The binder covers a surface made of a helix, a neighbouring strand and nearby loops, where exposed hydrophobic side chains sit beside polar and acidic ones. That surface belongs to a DNA polymerase beta domain protein region from Alicyclobacillaceae, and the 90-residue minibinder meets it mainly with its strands.

Target sequence: MVYTADQVNQAVQEYLEKTLPSAPDIEEVWLFGSYANGTPHENSDIDLAVVSPRFAEDYPAAVSALAKAVWDIEAPIQIHGFTREDFETEILGAEIRRTGKCVYKRH

Starting binder: MPLPFEEYFPAEVEVDGKVLRVLRWGYDSAEFEVNGKRARLYIYRDGNRIRFFLGTKDDLFVVTIPYFDDLEEDRRALTEKAKELFRRVR

The two are predicted to dock like this:
């Protein structure tokens, strides 16, 4: 199934609503990949980059915690964890900032 | 350093006589069905190590291996270690 822009936005908002209350250290979330670029196909994930300092502490545990809501959302969300430093300095982080869409930023 | 999962892992792997096939590709992970459970296998590089972990709704299994800086050797090592992780899902 290929999701519409409205379905993607709804799924992203559901993820944020279920996740942010227990994860105040999330700094930013970005939509990237085929749904951000307008080129999705039937098996495309909804790719979300999640920026948080917790990824420096224990990356597998951070991924597990911040993906918990994904198991209960019908849309195919896939999270990708970054520290602020990695998001600012790595090639993939630069690509996401250039071609993606920021969907949450902590105030 | 992010590792593109599809470059490092085959679309199918045989574990104890069963063929496990990638159900959905992510950039640095892929989804499988293992013993009737949804599972997602992740990789990433951390310095001279690769963190290699399998998550289900209820479980997290982690293995760390040296980074060989040779694509073919890394692929082989990751594939063999992934079989160990898949065996843990019951």
């Amino acid at each position: 199934m290929v999701y519409t822009a409205d379905q993607v936005n709804q799924a992203v908002q559901e993820y944020l609503e279920k996740t942010l209350p227990s994860a105040p250290d999330i700094e930013e979330v970005w939509l990237f990949g085929s749904y951000a670029n307008g080129t999705p196909h039937e098996n495309s994930d909804i790719d979300l980059a999640v920026v948080s300092p917790r990824f420096a502490e224990d990356y597998p545990a951070a991924v597990s915690a911040l993906a918990k809501a994904v198991w209960d959302i019908e849309a195919p969300i896939q999270i990708h964890g970054f520290t602020r430093e990695d998001f600012e300095t790595e090639i993939l982080g630069a690509e996401i900032r250039r071609t993606g869409k920021c969907v949450y930023k902590r105030h | 350093m992010p590792l593109p999962f599809e470059e490092y892992f085959p679309a199918e792997v045989e574990v104890d006589g069963k063929v496990l096939r990638v159900l959905r590709w992510g950039y640095d992970s892929a989804e499988f069905e293992v013993n009737g459970k949804r599972a997602r296998l992740y990789i990433y590089r951390d310095g001279n190590r690769i963190r290699f972990f399998l998550g289900t709704k209820d479980d997290l299994f982690v293995v760390t291996i040296p980074y060989f800086d040779d694509l073919e050797e890394d692929r082989r090592a990751l594939t063999e270690k992934a079989k160990e992780l898949f065996r843990r899902v019951r």

The structures and binding effects described here all come from computer prediction, not measurement. Each step makes one replacement in the binder and is compared with the running best, initially the starting design. A replacement is carried forward only if it becomes the new running best.

## Ser29→Asp

Can Ser29→Asp preserve a strand serine's hydrogen bond to the target's Gln78? Predicted binding is greatly reduced, and the model cannot place the binder confidently. The larger, charged group may be unwelcome here, with the target's acidic Asp45 in the same region.

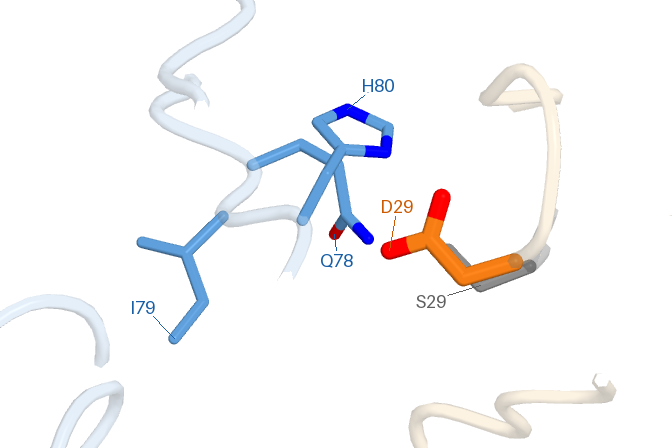
Ser29→Asp overlaid on the earlier pose near target Gln78 and His80, with the old side chain gray, the new one orange and target residues blue. Each close-up shows one of several predicted models, with close polar atoms joined by dashes; only those that persist from model to model count as bonds in the text.

## Phe53→Tyr

The binder's Phe53 nestles against Tyr59, Pro60 and Val63 on the target helix, so what does Phe53→Tyr do? It brings a large predicted loss. No reliable pose emerges, perhaps because the added hydroxyl crowds a snug, hydrophobic contact.

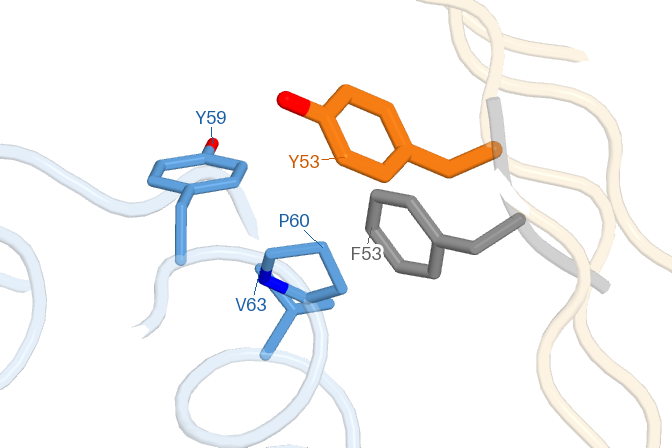
Phe53→Tyr with target Tyr59, Pro60 and Val63.

## Tyr44→Leu

Does Tyr44→Leu suit a strand position that rests against the target's Tyr59? It is expected to hurt, and the binder's placement becomes uncertain. Leucine is hydrophobic too, but probably lacks the reach and flat face that let one ring meet another.

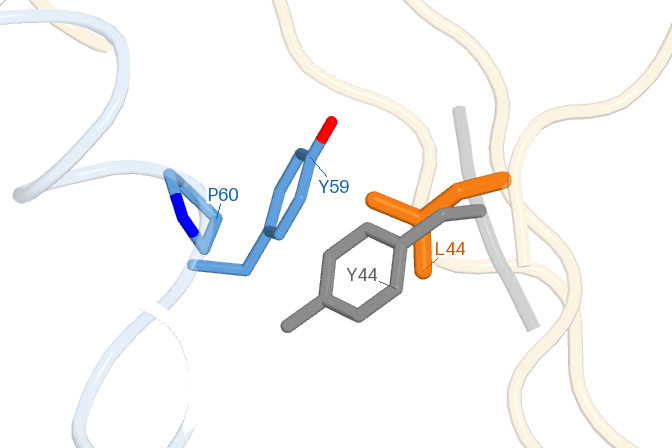
Tyr44→Leu with target Tyr59 and Pro60.

## Arg51→Gln

What happens when Arg51→Gln changes a strand residue touching the target's Pro60? Predicted binding is greatly improved, making this the running best. Glutamine keeps the Pro60 contact, while the binder's Asp28 now also leans against the target's His80. A shorter, neutral side chain may sit more easily beside proline, though the contacts hardly explain so large a gain.

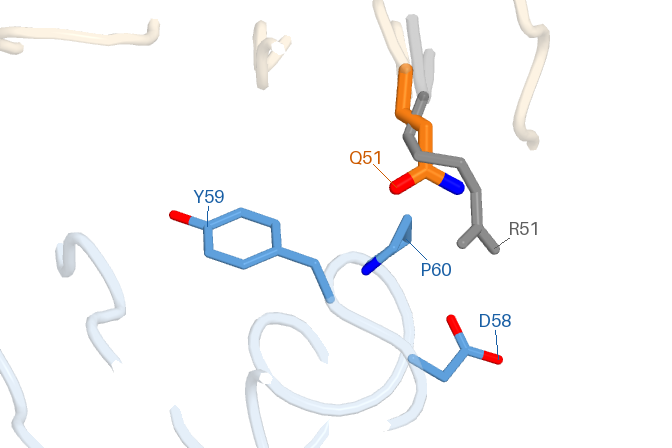
Arg51→Gln with target Asp58, Tyr59 and Pro60.

## Phe53→Met

Can Phe53→Met supply the ring's contacts with the target's Tyr59, Pro60 and Val63? The variant is far less likely to bind, by the model, which settles on no convincing arrangement. Since both methionine and tyrosine fare poorly, this patch seems to need a particular shape as well as hydrophobicity.

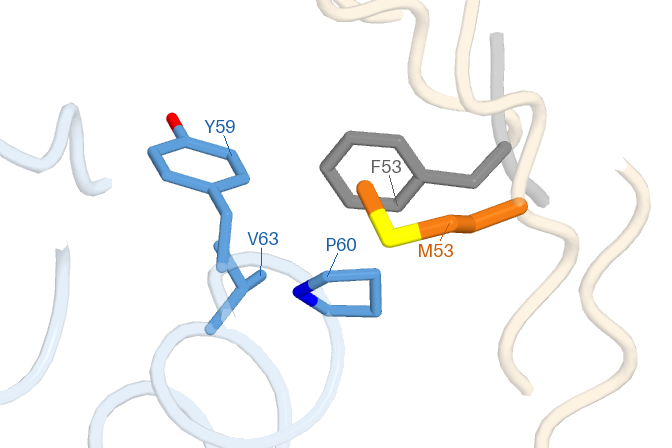
Phe53→Met with target Tyr59, Pro60 and Val63.

## Arg24→Lys

The binder's Arg24 lies against the target's Asn43, Asp45 and Pro76; is Arg24→Lys an even trade? It is expected to reduce affinity sharply, and the pose becomes unreliable. Lysine keeps the charge, so arginine's broad, flat tip, which can donate hydrogen bonds in several directions, probably matters.

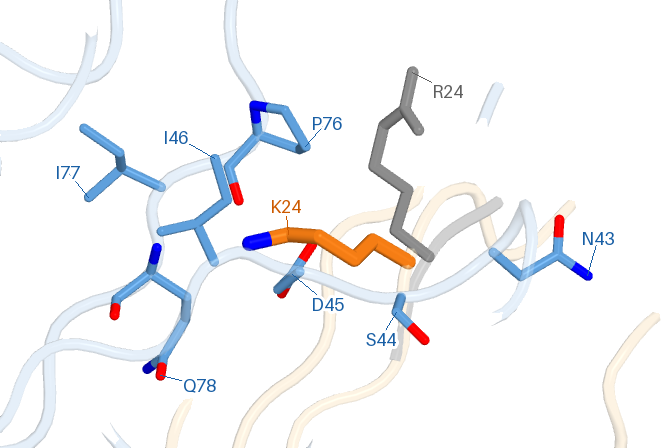
Arg24→Lys overlaid on the earlier pose near target Asn43, Asp45 and Pro76.

## Pro2→Lys

Does Pro2→Lys matter at a loop position with no lasting target contact? It gives a predicted gain and joins Gln51 in the running best. Lysine lies along the target's His80, Gly81 and Phe82 and hydrogen-bonds to the Gly81 backbone. The binder's Asp28 loses its contacts with His80, but the new hold on this strand apparently outweighs that.

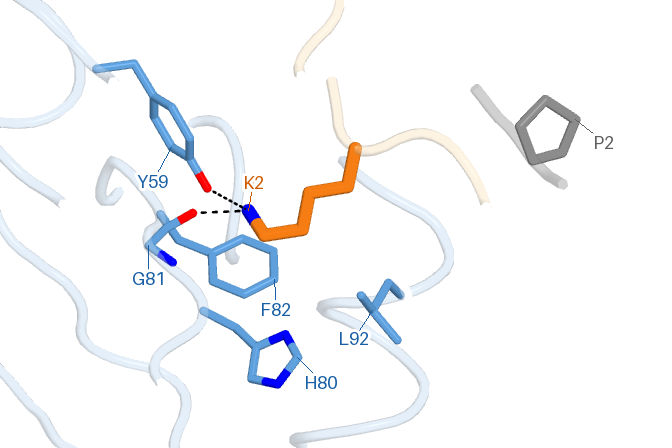
Pro2→Lys, with the old binder overlaid on the new pose, near target His80, Gly81 and Phe82.

## Lys57→Phe

In a binder loop, Lys57 touches the target's Trp71, forms a salt bridge with Asp72 and hydrogen-bonds through its backbone to Lys68. How does Lys57→Phe compare? Predicted binding is reduced. Only the Trp71 contact survives, suggesting that a ring cannot make up for the lost polar links.

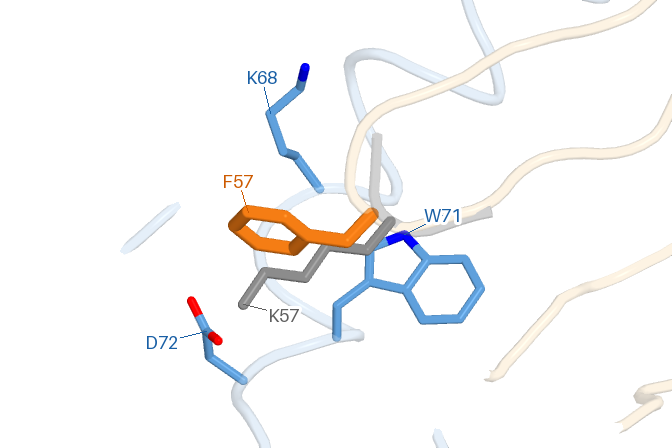
Lys57→Phe with target Lys68, Trp71 and Asp72.

## Arg24→Asp

In the running best, Arg24 forms a salt bridge with the target's Asp45, hydrogen-bonds to the Asn43 backbone and touches Pro76. What follows from Arg24→Asp? The result is a steep predicted loss, with no trustworthy pose. Like lysine, aspartate lacks arginine's tip, and it probably repels Asp45 as well.

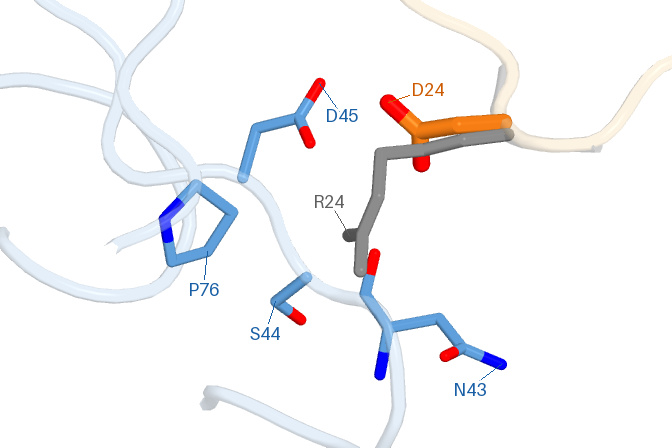
Arg24→Asp overlaid on the earlier pose near target Asn43, Ser44, Asp45 and Pro76.

## Arg40→Gly

What does Arg40→Gly mean for a strand residue that lies against the target's Gln78 and hydrogen-bonds to it? It is expected to hurt badly, and the model is unsure where the binder sits. Glycine removes the side chain behind both interactions and may also loosen the strand.

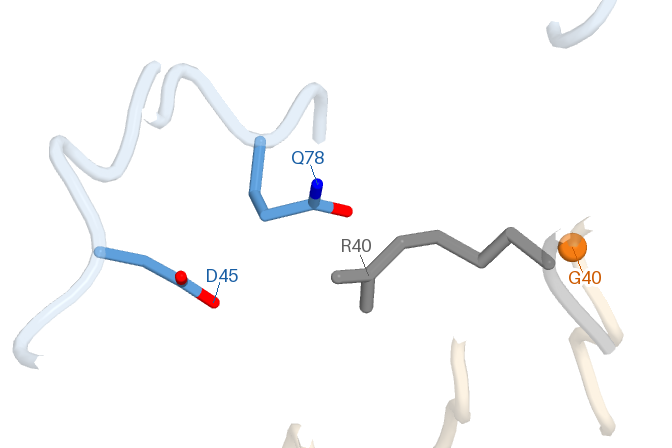
Arg40→Gly overlaid on the earlier pose near target Asp45 and Gln78.

## Tyr42→Pro

Further along that strand, Tyr42 contacts the target's Val63; how does Tyr42→Pro fare? Predicted binding falls a long way, leaving no dependable pose. Losing the ring probably costs the Val63 contact, and proline, lacking a backbone NH, may disrupt the sheet too.

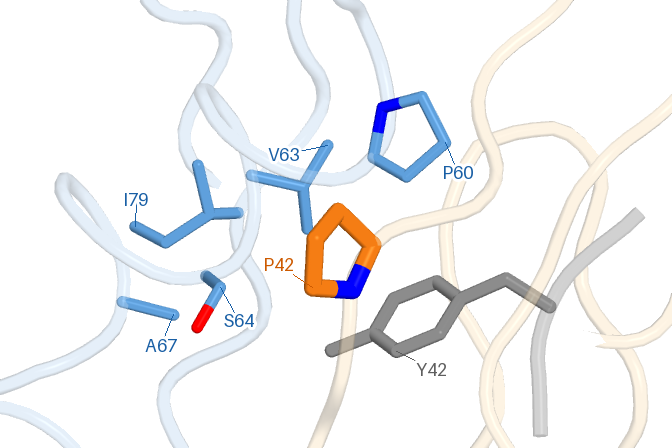
Tyr42→Pro overlaid on the earlier pose near target Val63, Ala67 and Ile79.

## Lys2→Tyr

Can Lys2→Tyr serve where lysine runs along the target's His80, Gly81 and Phe82? It is expected to reduce affinity. Tyrosine only grazes the target's Glu90 and Leu92, although the binder's Tyr27 picks up His80. Like the original proline, it misses the Gly81 backbone hydrogen bond, which may explain lysine's advantage.

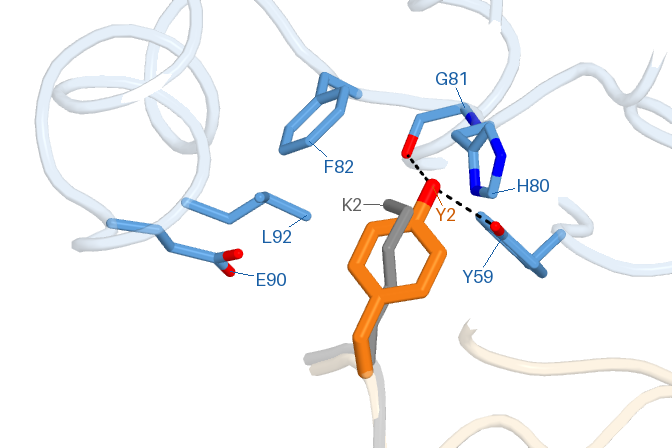
Lys2→Tyr with target His80, Gly81, Phe82, Glu90 and Leu92.

## Gly55→Val

The binder's Gly55 only brushes the target's Trp71, so what does Gly55→Val change? It is expected to help, and is carried forward with Lys2 and Gln51. Valine meets the target's Ser64 and Trp71, and the binder's Leu60 gains contact with Ala61. The branched side chain plausibly fills a gap while suiting its strand better than glycine.

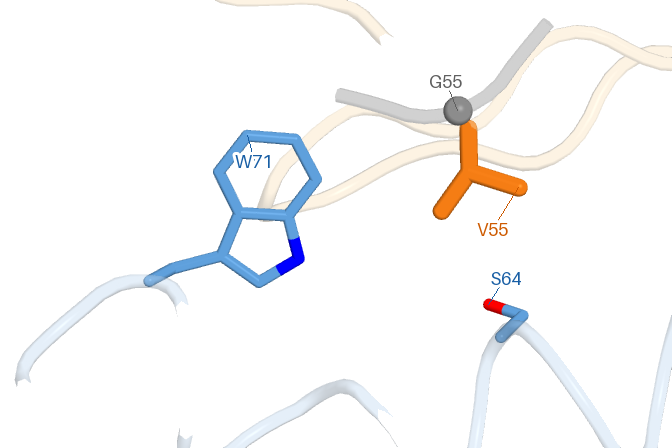
Gly55→Val with target Ser64 and Trp71.

## Glu31→Leu

What about Glu31→Leu, at a strand position with no consistent target contact? Predicted binding is essentially unchanged, so Glu31 stays. Leucine does reach the target's Trp71, but that ring already has several binder partners, and another may add little.

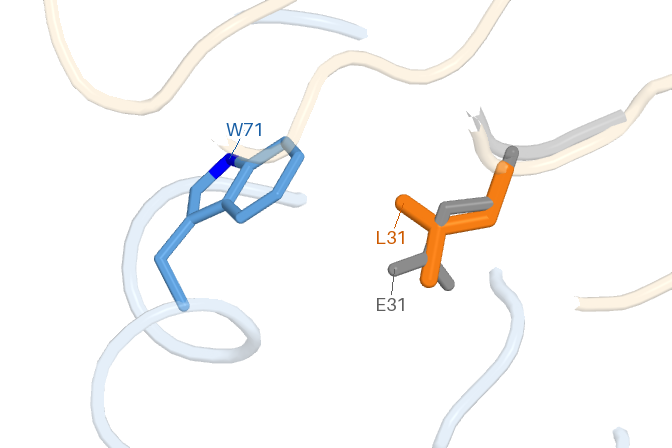
Glu31→Leu with target Trp71.

## Asp46→Lys

Does the charge reversal Asp46→Lys register at another strand position without a regular target partner? The model finds the variant about as likely to bind. Lysine just skims the target's Ala56, probably too peripheral a contact to matter.

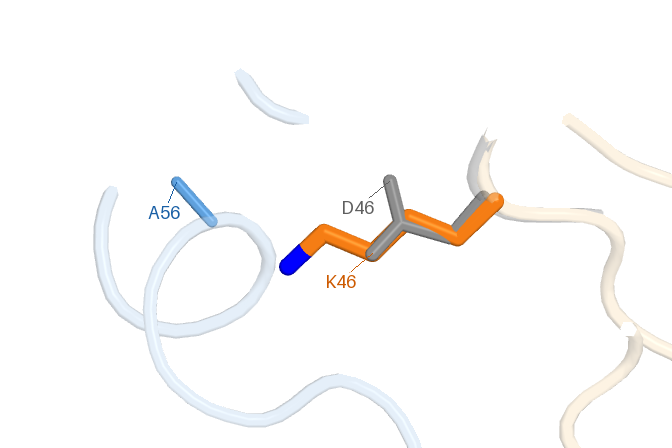
Asp46→Lys with target Ala56.

## Tyr42→Leu

Can Tyr42→Leu take over the ring's contact with the target's Val63? It is expected to reduce affinity substantially. Leucine leaves Val63 and only faintly touches Gln78 and Ile79, while the binder's Arg38 loses its hydrogen bond to the Trp71 backbone. Because leucine suits strands, the ring itself seems important, beyond any backbone damage from proline.

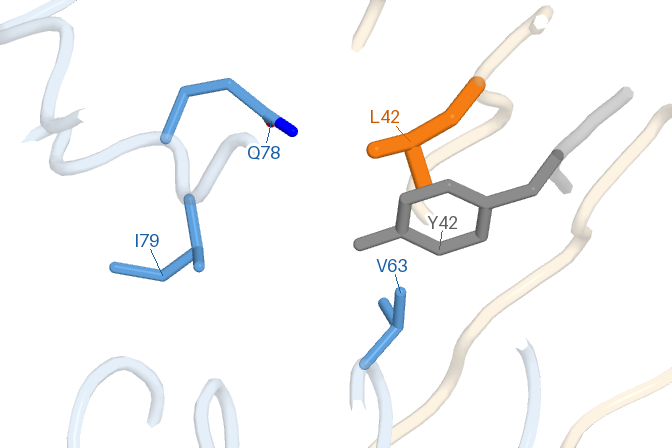
Tyr42→Leu with target Val63, Gln78 and Ile79.

## Phe68→Glu

What does Phe68→Glu do to a binder loop residue that makes no sustained contact with the target? Predicted binding stays about level. Glutamate finds no partner either, so the position probably has little say in the interface.

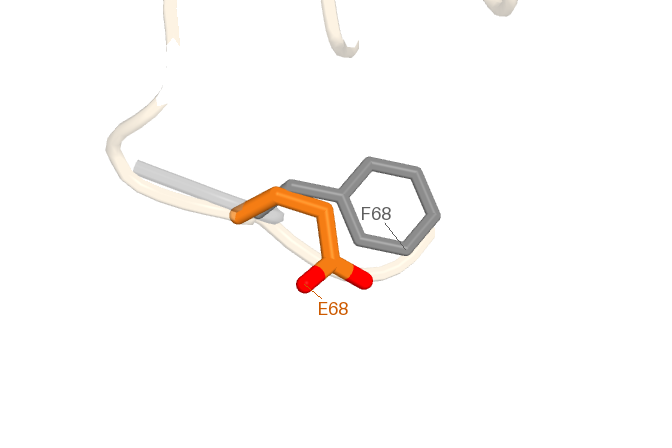
Phe68→Glu, with no target residue close enough to draw.

## Gln51→Asn

The binder's Gln51 rests against the target's Pro60; does Gln51→Asn work as well? The variant is less likely to bind, by the model. One carbon shorter, asparagine loses steady contact with the target. Glutamine seems to offer enough reach without arginine's bulk and charge.

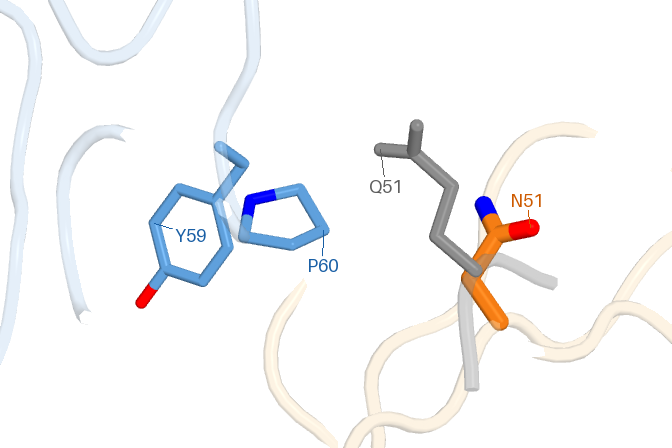
Gln51→Asn with target Tyr59 and Pro60.

## Phe53→Val

How does Phe53→Val handle the ring's contacts with the target's Tyr59, Pro60 and Val63? Predicted binding is much reduced. Valine retains only Pro60, and the binder also loses its Lys57 hydrogen bond to Lys68 and its Leu60 contact with Ala61. A salt bridge from binder Arg40 to target Asp45 appears, but seemingly cannot offset an underfilled patch.

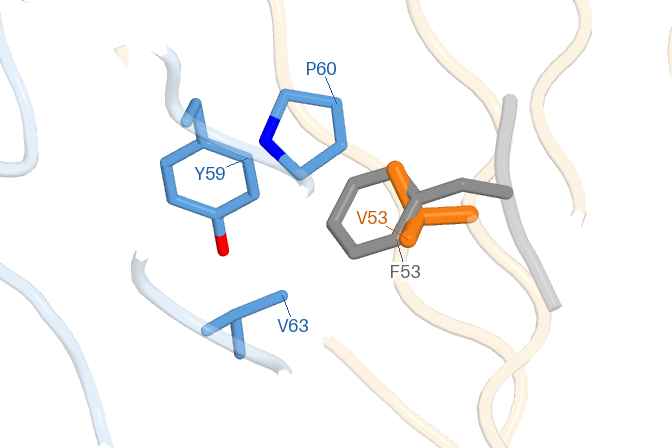
Phe53→Val with target Tyr59, Pro60 and Val63.

## What this target wants

The best design overall combines Pro2→Lys, Arg51→Gln and Gly55→Val. Its interface is modelled with confidence, and its predicted binding is greatly improved over the start.

Final binder: MKLPFEEYFPAEVEVDGKVLRVLRWGYDSAEFEVNGKRARLYIYRDGNRIQFFLVTKDDLFVVTIPYFDDLEEDRRALTEKAKELFRRVR

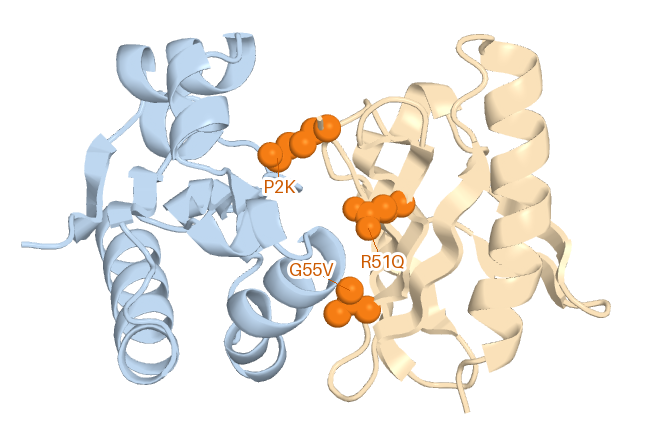
The final complex, with the target pale blue, the binder pale orange and side chains that differ from the start as orange spheres.

Against the target helix around Tyr59, Pro60 and Val63, the predictions favor aromatic rings on the binder: Phe53, Tyr42 and Tyr44. Position 53 is especially selective, with tyrosine, methionine and valine all bringing large predicted losses. Nearby, mid-length, neutral Gln51 suits the target's Pro60, and compact, hydrophobic Val55 fits against Ser64 and Trp71. The binder's Arg38, Leu60 and Val62 also meet this helix, but were never varied.

Around that patch, the predictions favor specific polar partners: binder Arg24 for the target's Asp45 and adjoining backbone, Ser29 and Arg40 for Gln78, Lys57 for Asp72, and Lys2 for the Gly81 backbone. They count against acids at binder positions 24 and 29, lysine in place of Arg24, glycine at 40, proline at 42, leucine at 42 or 44, asparagine at 51, and aromatic rings in place of Lys2 or Lys57. Binder positions 31, 46 and 68 each tolerate the one replacement tried, with little predicted effect.